Shaping a minibinder against UreF

A tyrosine, offering both an aromatic face and a hydroxyl group, sits on a helix at our site on the bacterial urease accessory protein UreF. What should a 64-residue, two-helix binder bring to the surface around it? Every structure and binding outcome here is a prediction from a modelled interface, not a measurement.

Target: MNDSLFPIGGYSHSYGLETYIQKGIIHDAATAERYLKNKLRYTFLYTDLLAVRIAYDAAASKDLKKLDELEDILEASKVPKEIREASQKLGSRFVKTLMGMKSDWDTEIFHQYLEQRRGKSICHPCAYGVFCACENIEKAEALATFLYAQASAAVTNCVKTIPLSQSAGQKLLFSLYPIFEEILKLVESSGEELLCVSSPGFDLRSIQHEQLYSRLYMS

Starting binder: SPIPFIKSLIRMAKKFLAETEEALKNVESDDYEFAEDLKNFIKVLKPTLELAENDEKYLKELGQ

Co-folded model of the target and the binder:
Amino acid sequence: MNDSLFPIGGYSHSYGLETYIQKGIIHDAATAERYLKNKLRYTFLYTDLLAVRIAYDAAASKDLKKLDELEDILEASKVPKEIREASQKLGSRFVKTLMGMKSDWDTEIFHQYLEQRRGKSICHPCAYGVFCACENIEKAEALATFLYAQASAAVTNCVKTIPLSQSAGQKLLFSLYPIFEEILKLVESSGEELLCVSSPGFDLRSIQHEQLYSRLYMS
Amino acid sequence: SPIPFIKSLIRMAKKFLAETEEALKNVESDDYEFAEDLKNFIKVLKPTLELAENDEKYLKELGQ
């Protein structure tokens, strides 16, 4: 079993979803839609997605100090030790996979970022943001793709686990489009002071689900 | 219209799928962990691409 971290962000973000389905709290398309809209708009935006934007901008401007500071903030936001260690393993596996995929990955800024973080954590959103900047993927495209991949993976999980029909899953994903535009507008206008502002209200089920995900994919 | 957004996802998913499949073809015979990581990437990339392509088709049929 391996960490299935995806360059477009589709795996690591099913925060509490399976637990809520098991408890019957999420049991149909309407309850799934409500949960996903809230999770994307109020949690995902100010944690992973904002981290992608900050990492992208820092890499594009060759600001290694900013990348180091960003990673330290994200590491600190993972309060339970087990969650923090799982995040470090996910980040390390993601980077290993990206470097194995392409021999030209050793751009100057990506190499310097990895050396700076030697012996420290690397979070998936940060590595994805740096990767996209190094590949000259447009920032708006990188952010939109990361958001869509998260939503798509969550809907796929709903189809399999609630369950939903394929057509209900497609309709569910379509229902999320209106908040995507709002989220992408907000992430571009949000200051770095908003990074992880929801951390005090950290969703424990999201942390527990991320831990389960790590165990399933890392053993 | 969400069409340009979905087209962007399709383009990136196709790019990464092609890169991942090429890497898997070239993986060294004893690097089982890396090969498994690549296979898991493909397991996610393909359904994501299929959903995005279905979304695009549906929206085009609605005149979006």

That tyrosine is the target's Tyr148. Changes are always made to the binder, and each variant is compared with the current lead, initially the starting design.

1. Binder Glu33, in helix 2, has no contacts we can trust, because the starting design cannot be placed reliably on the target. If we make E33F, do we lose affinity? Prediction: yes, computed affinity falls. The variant has no reliable placement either, so contacts cannot explain the result. We keep the starting design.

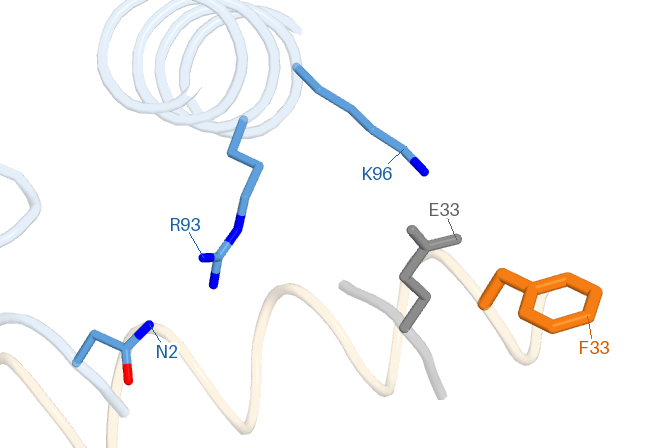
E33F is shown with the old side chain gray, the new one orange, and target Asn2, Arg93 and Lys96 blue. The close-ups each come from a single predicted structure, whose polar contacts are dashed; the text follows the consensus of the predictions, so the two can differ.

2. Binder Leu51, also in helix 2, likewise has no assignable partner. Would you expect L51D to destabilise the complex? Prediction: no, the complex is likely stabilised. The binder now settles into a defined position, although Asp51 only grazes target Tyr148, too little contact to explain the gain. L51D enters the current lead.

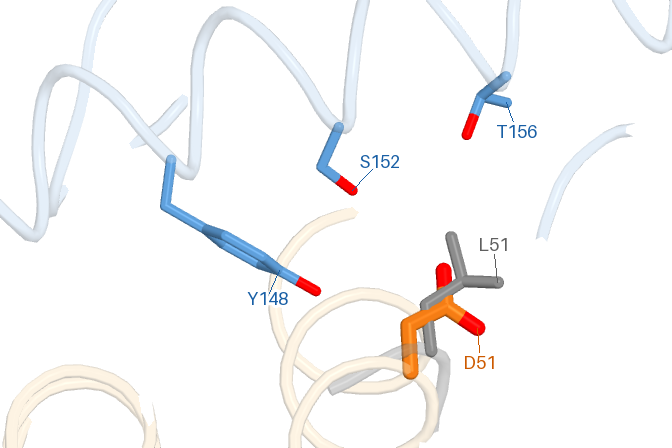
L51D is shown with target Tyr148, Ser152 and Thr156.

3. In helix 1, binder Phe5 rests against target Ala144, Tyr148, Tyr177, Phe180 and Leu184, while binder Thr20 brushes target Met101. In helix 2, binder Phe41 meets target Leu5, Pro7, Phe94, Thr97 and Met101. How would you characterise F5L+T20V+F41V? Prediction: strongly unfavourable, with modelled binding suffering greatly. No dependable arrangement remains. Shrinking both rings plausibly underfills two hydrophobic patches, but we cannot apportion the blame. The current lead stands.

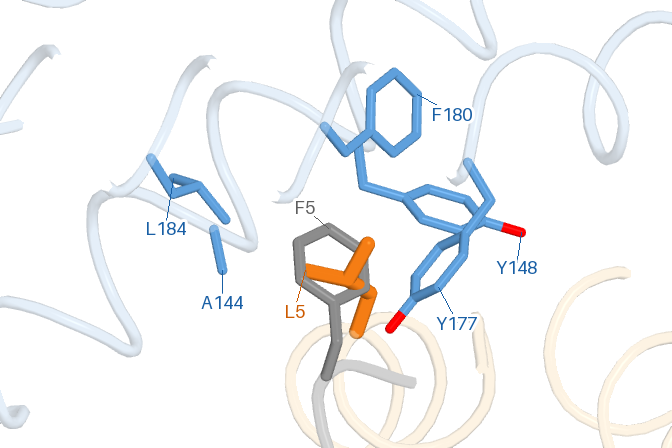
F5L is shown with target Ala144, Tyr148, Tyr177, Phe180 and Leu184.

4. Binder Phe5 occupies the patch around target Tyr148, and binder Asp55, in helix 2, touches and hydrogen-bonds to target Tyr177. If we make F5Y+D55E, do we lose affinity? Prediction: yes, expected affinity falls. The binder's position becomes uncertain. The added hydroxyl may suit that oily patch poorly, or the longer acid may miss the hydrogen bond. We keep neither.

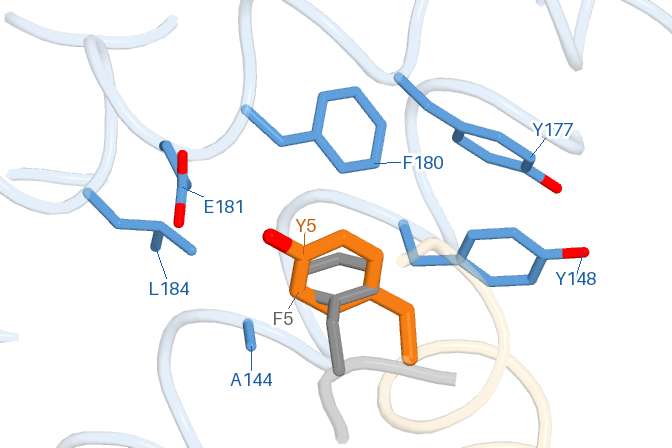
F5Y is shown with target Tyr148, Tyr177, Phe180 and Glu181.

5. Binder Phe16, in helix 1, lies against target Ile8 and Phe131. Would you expect F16K to destabilise the complex? Prediction: yes, it is likely destabilised severely. The variant finds no convincing fit, probably because a charged amine is costly to bury between nonpolar side chains. Phe16 stays.

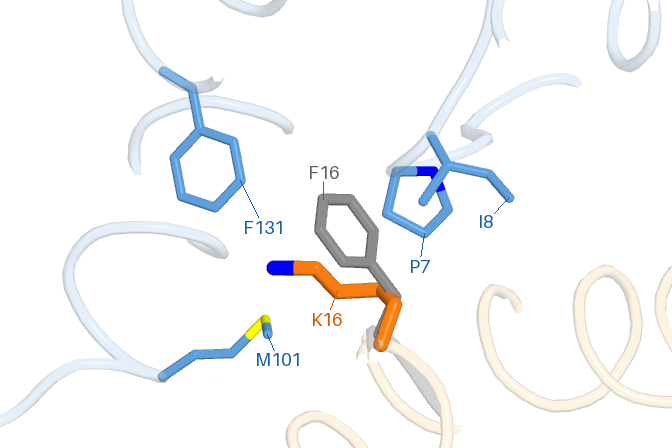
F16K is overlaid on the earlier design's pose, beside target Pro7, Ile8, Met101 and Phe131.

6. Binder Met12, in helix 1, touches target Ile8, Ile137, Glu141 and Thr145, while binder Phe41 covers the patch around target Phe94. What does M12R+F41L do to binding? Prediction: very unfavourable, as computed binding drops sharply. The variant cannot be positioned with confidence. A buried charge, a lost ring or both could be responsible, and we discard the pair.

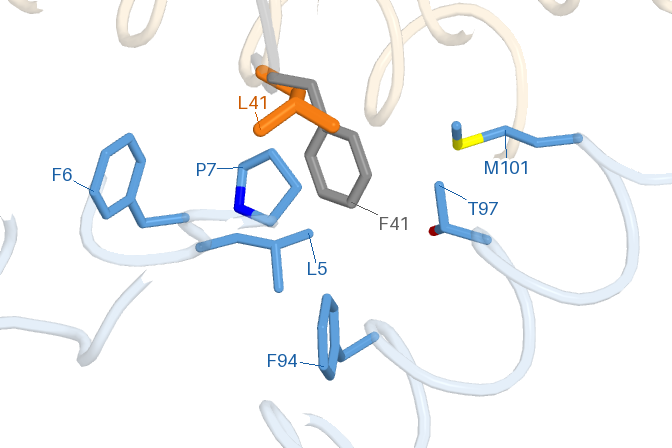
F41L is overlaid on the earlier design's pose, beside target Pro7, Phe94, Thr97 and Met101.

7. Binder Asp55 still hydrogen-bonds to target Tyr177. If we make D55Q, do we lose affinity? Prediction: no, we gain modelled affinity. Gln55 hydrogen-bonds to the backbone of target Gln170 and rests against that residue and target Leu173. Binder Tyr58 and Gln64 also pick up target Gln170 and Phe174, respectively. The longer, neutral amide can donate a hydrogen bond, which may help seat this end of the binder. D55Q is carried forward.

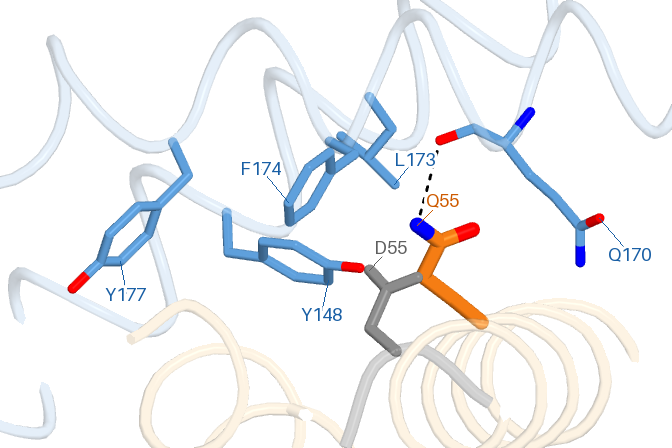
D55Q is shown with target Gln170, Leu173, Phe174 and Tyr177.

8. Binder Phe34, in helix 2, lies over target Thr97 and Gly100. Would you expect F34V to destabilise the complex? Prediction: no, stability likely stays about the same. Val34 touches target Lys96, which gains a salt bridge with binder Asp31. Binder Lys15 and Leu38 reach target Ile137 and Thr97, respectively. These additions may offset the missing ring, but the current lead is unchanged.

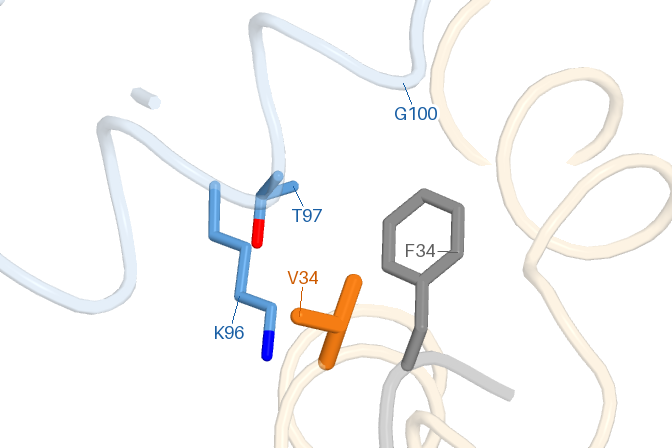
F34V is shown with target Lys96, Thr97 and Gly100.

9. Binder Glu19, in helix 1, sits near another negative charge, target Glu135, while binder Phe34 still covers target Thr97 and Gly100. How would you characterise E19K+F34L? Prediction: favourable, with computed binding improved. Lys19 forms a salt bridge with target Glu135 and touches target Met101, while Leu34 meets target Lys96. Turning repulsion into attraction is a plausible reason, though the leucine may contribute. We keep both.

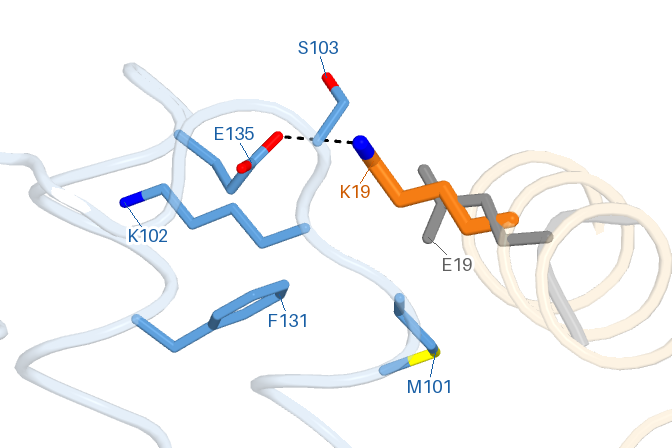
E19K is shown with target Met101, Ser103, Phe131 and Glu135.

10. In helix 2, binder Leu38 touches target Thr97, and binder Phe41 contacts target Pro7, Phe94, Thr97 and Met101. If we make L38I+F41Y, do we lose affinity? Prediction: yes, expected affinity falls. Ile38 retains its partner. Tyr41 hydrogen-bonds to the backbone of target Pro7 but loses target Phe94 and Met101. That lost packing may outweigh both the new bond and contacts gained elsewhere, although neither change is tested alone. Both are dropped.

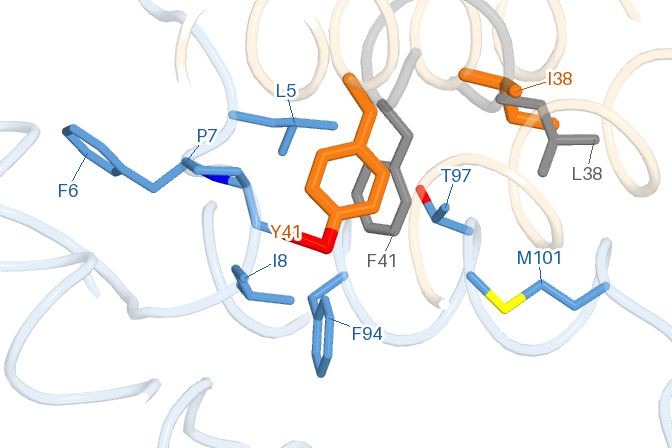
L38I+F41Y is shown with target Pro7, Phe94, Thr97 and Met101.

11. Binder Lys15, in helix 1, leans on target Ile137, and binder Asp37, in helix 2, forms a salt bridge with target Arg93. Would you expect K15R+D37L to destabilise the complex? Prediction: no, it is likely stabilised. Arg15 keeps the isoleucine contact and engages target Glu135 through a salt bridge and a hydrogen bond to its backbone. Leu37 lies against target Arg93 and Lys96. Arginine's reach and leucine's fit against those long side chains may together repay the lost bridge. Both join the current lead.

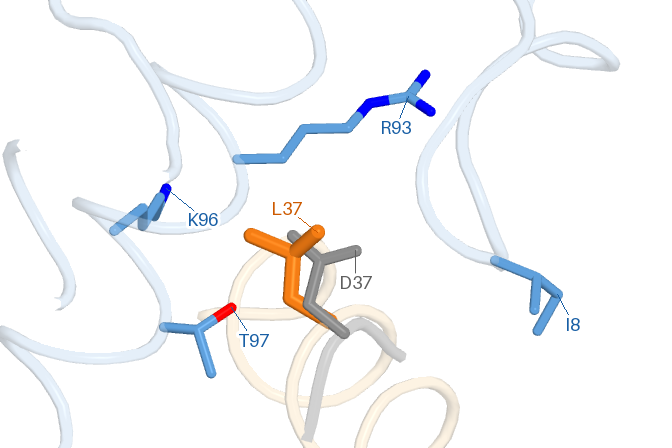
D37L is shown with target Ile8, Arg93, Lys96 and Thr97.

12. Binder Arg11, in helix 1, pairs its charge with target Glu141, while binder Leu37 contacts target Arg93 and Lys96. What is the effect of R11K+L37F? Prediction: unfavourable, as modelled binding suffers. Yet Lys11 preserves the salt bridge, Phe37 keeps both partners, and binder Val44 gains target Phe6. The contacts do not explain this loss. We retain Arg11 and Leu37.

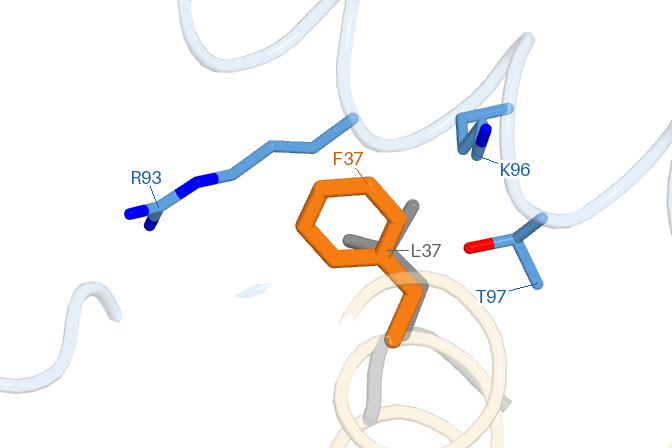
L37F is shown with target Arg93, Lys96 and Thr97.

13. Binder Pro4, early in helix 1, has no consistent partner. Binder Thr20 skims target Met101, and binder Val44, in helix 2, skims target Pro7. If we make P4F+T20A+V44G, do we lose affinity? Prediction: no, computed affinity rises. Phe4 settles against target Ala140 and Ala144, while Ala20 and Gly44 make only glancing contact. The backbone of binder Ser1 hydrogen-bonds to target Glu181, and binder Leu9 reaches target Ala149, though binder Pro2 leaves target Phe174. New ring packing and a small reseating could both help. All three changes go forward.

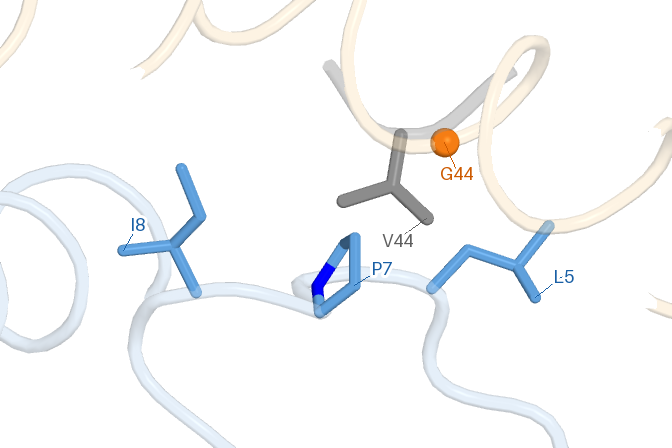
V44G is shown with target Leu5, Pro7 and Ile8.

14. Along helix 1, binder Ala20 grazes target Met101, binder Ala23 grazes target Gly100 and Met101, and binder Asn26 has no lasting contact. Would you expect A20W+A23H+N26Q to destabilise the complex? Prediction: no, stability is likely about the same. Trp20 meets target Pro7 and Phe94 and hydrogen-bonds to target Thr97. His23 bonds to the target backbone at Thr97 and Met99, while Gln26 scarcely engages. However, binder Glu33 and Leu34 lose target Lys96, so gains and losses may cancel. The current lead stays.

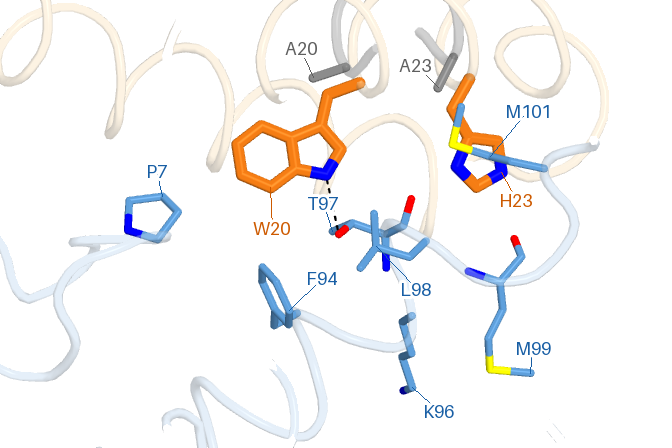
A20W+A23H is shown with target Pro7, Phe94, Thr97, Met99 and Met101.

15. Binder Phe5 now contacts target Ala144, Tyr148, Phe180, Glu181 and Leu184, and binder Glu33 forms a salt bridge with target Lys96. How would you characterise F5W+E33Y? Prediction: unfavourable, with weaker binding expected. Trp5 touches target Tyr148, Tyr177 and Phe180, and Tyr33 meets the lysine without a salt bridge. Binder Gln55 gains a hydrogen bond to target Tyr177, but binder Ser1 and Phe4 lose their holds. The bulkier ring may displace the start of helix 1, and the lost charge pair may also matter. We keep neither.

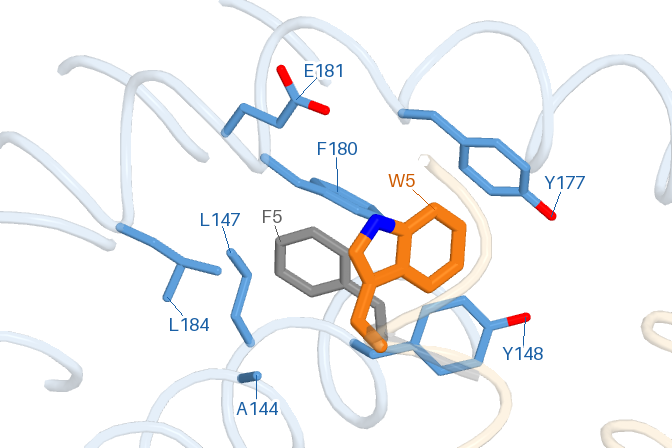
F5W is shown with target Ala144, Tyr148, Tyr177, Phe180 and Leu184.

The best design overall carries P4F+K15R+E19K+T20A+F34L+D37L+V44G+L51D+D55Q. Its interface is modelled with confidence, and it is predicted to bind far better than the start.

Final binder: SPIFFIKSLIRMAKRFLAKAEEALKNVESDDYELAELLKNFIKGLKPTLEDAENQEKYLKELGQ

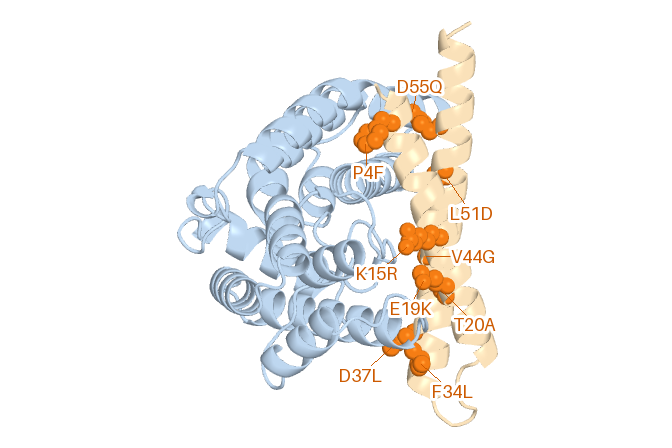
The final complex shows the target in pale blue, the binder in pale orange, and side chains that differ from the start as orange spheres.

So what does UreF want? The predictions favour a hydrophobic centre: binder Phe5 beside target Tyr148 and Phe180, Met12 against target Ile137, Phe16 against target Ile8 and Phe131, and Phe41 over target Pro7 and Phe94. They argue against lysine at binder position 16. More tentatively, because those changes came in groups, they discourage arginine at 12, smaller side chains or tyrosine at 5 and 41, and tryptophan at 5.

Around that centre, the predictions favour complementary charges, with binder Arg15 and Lys19 facing target Glu135, Arg11 facing target Glu141, and Glu33, rather than an aromatic residue, facing target Lys96. Binder Gln55, bonding to the target backbone, and Asp51, whose role is unclear, each improve predicted binding as single changes. Phenylalanine at binder position 4, leucines at 34 and 37, and small residues at 20 and 44 have support only in combination. Avoid adding bulk merely to make contacts, since in these models a new hold can come at the expense of an existing one.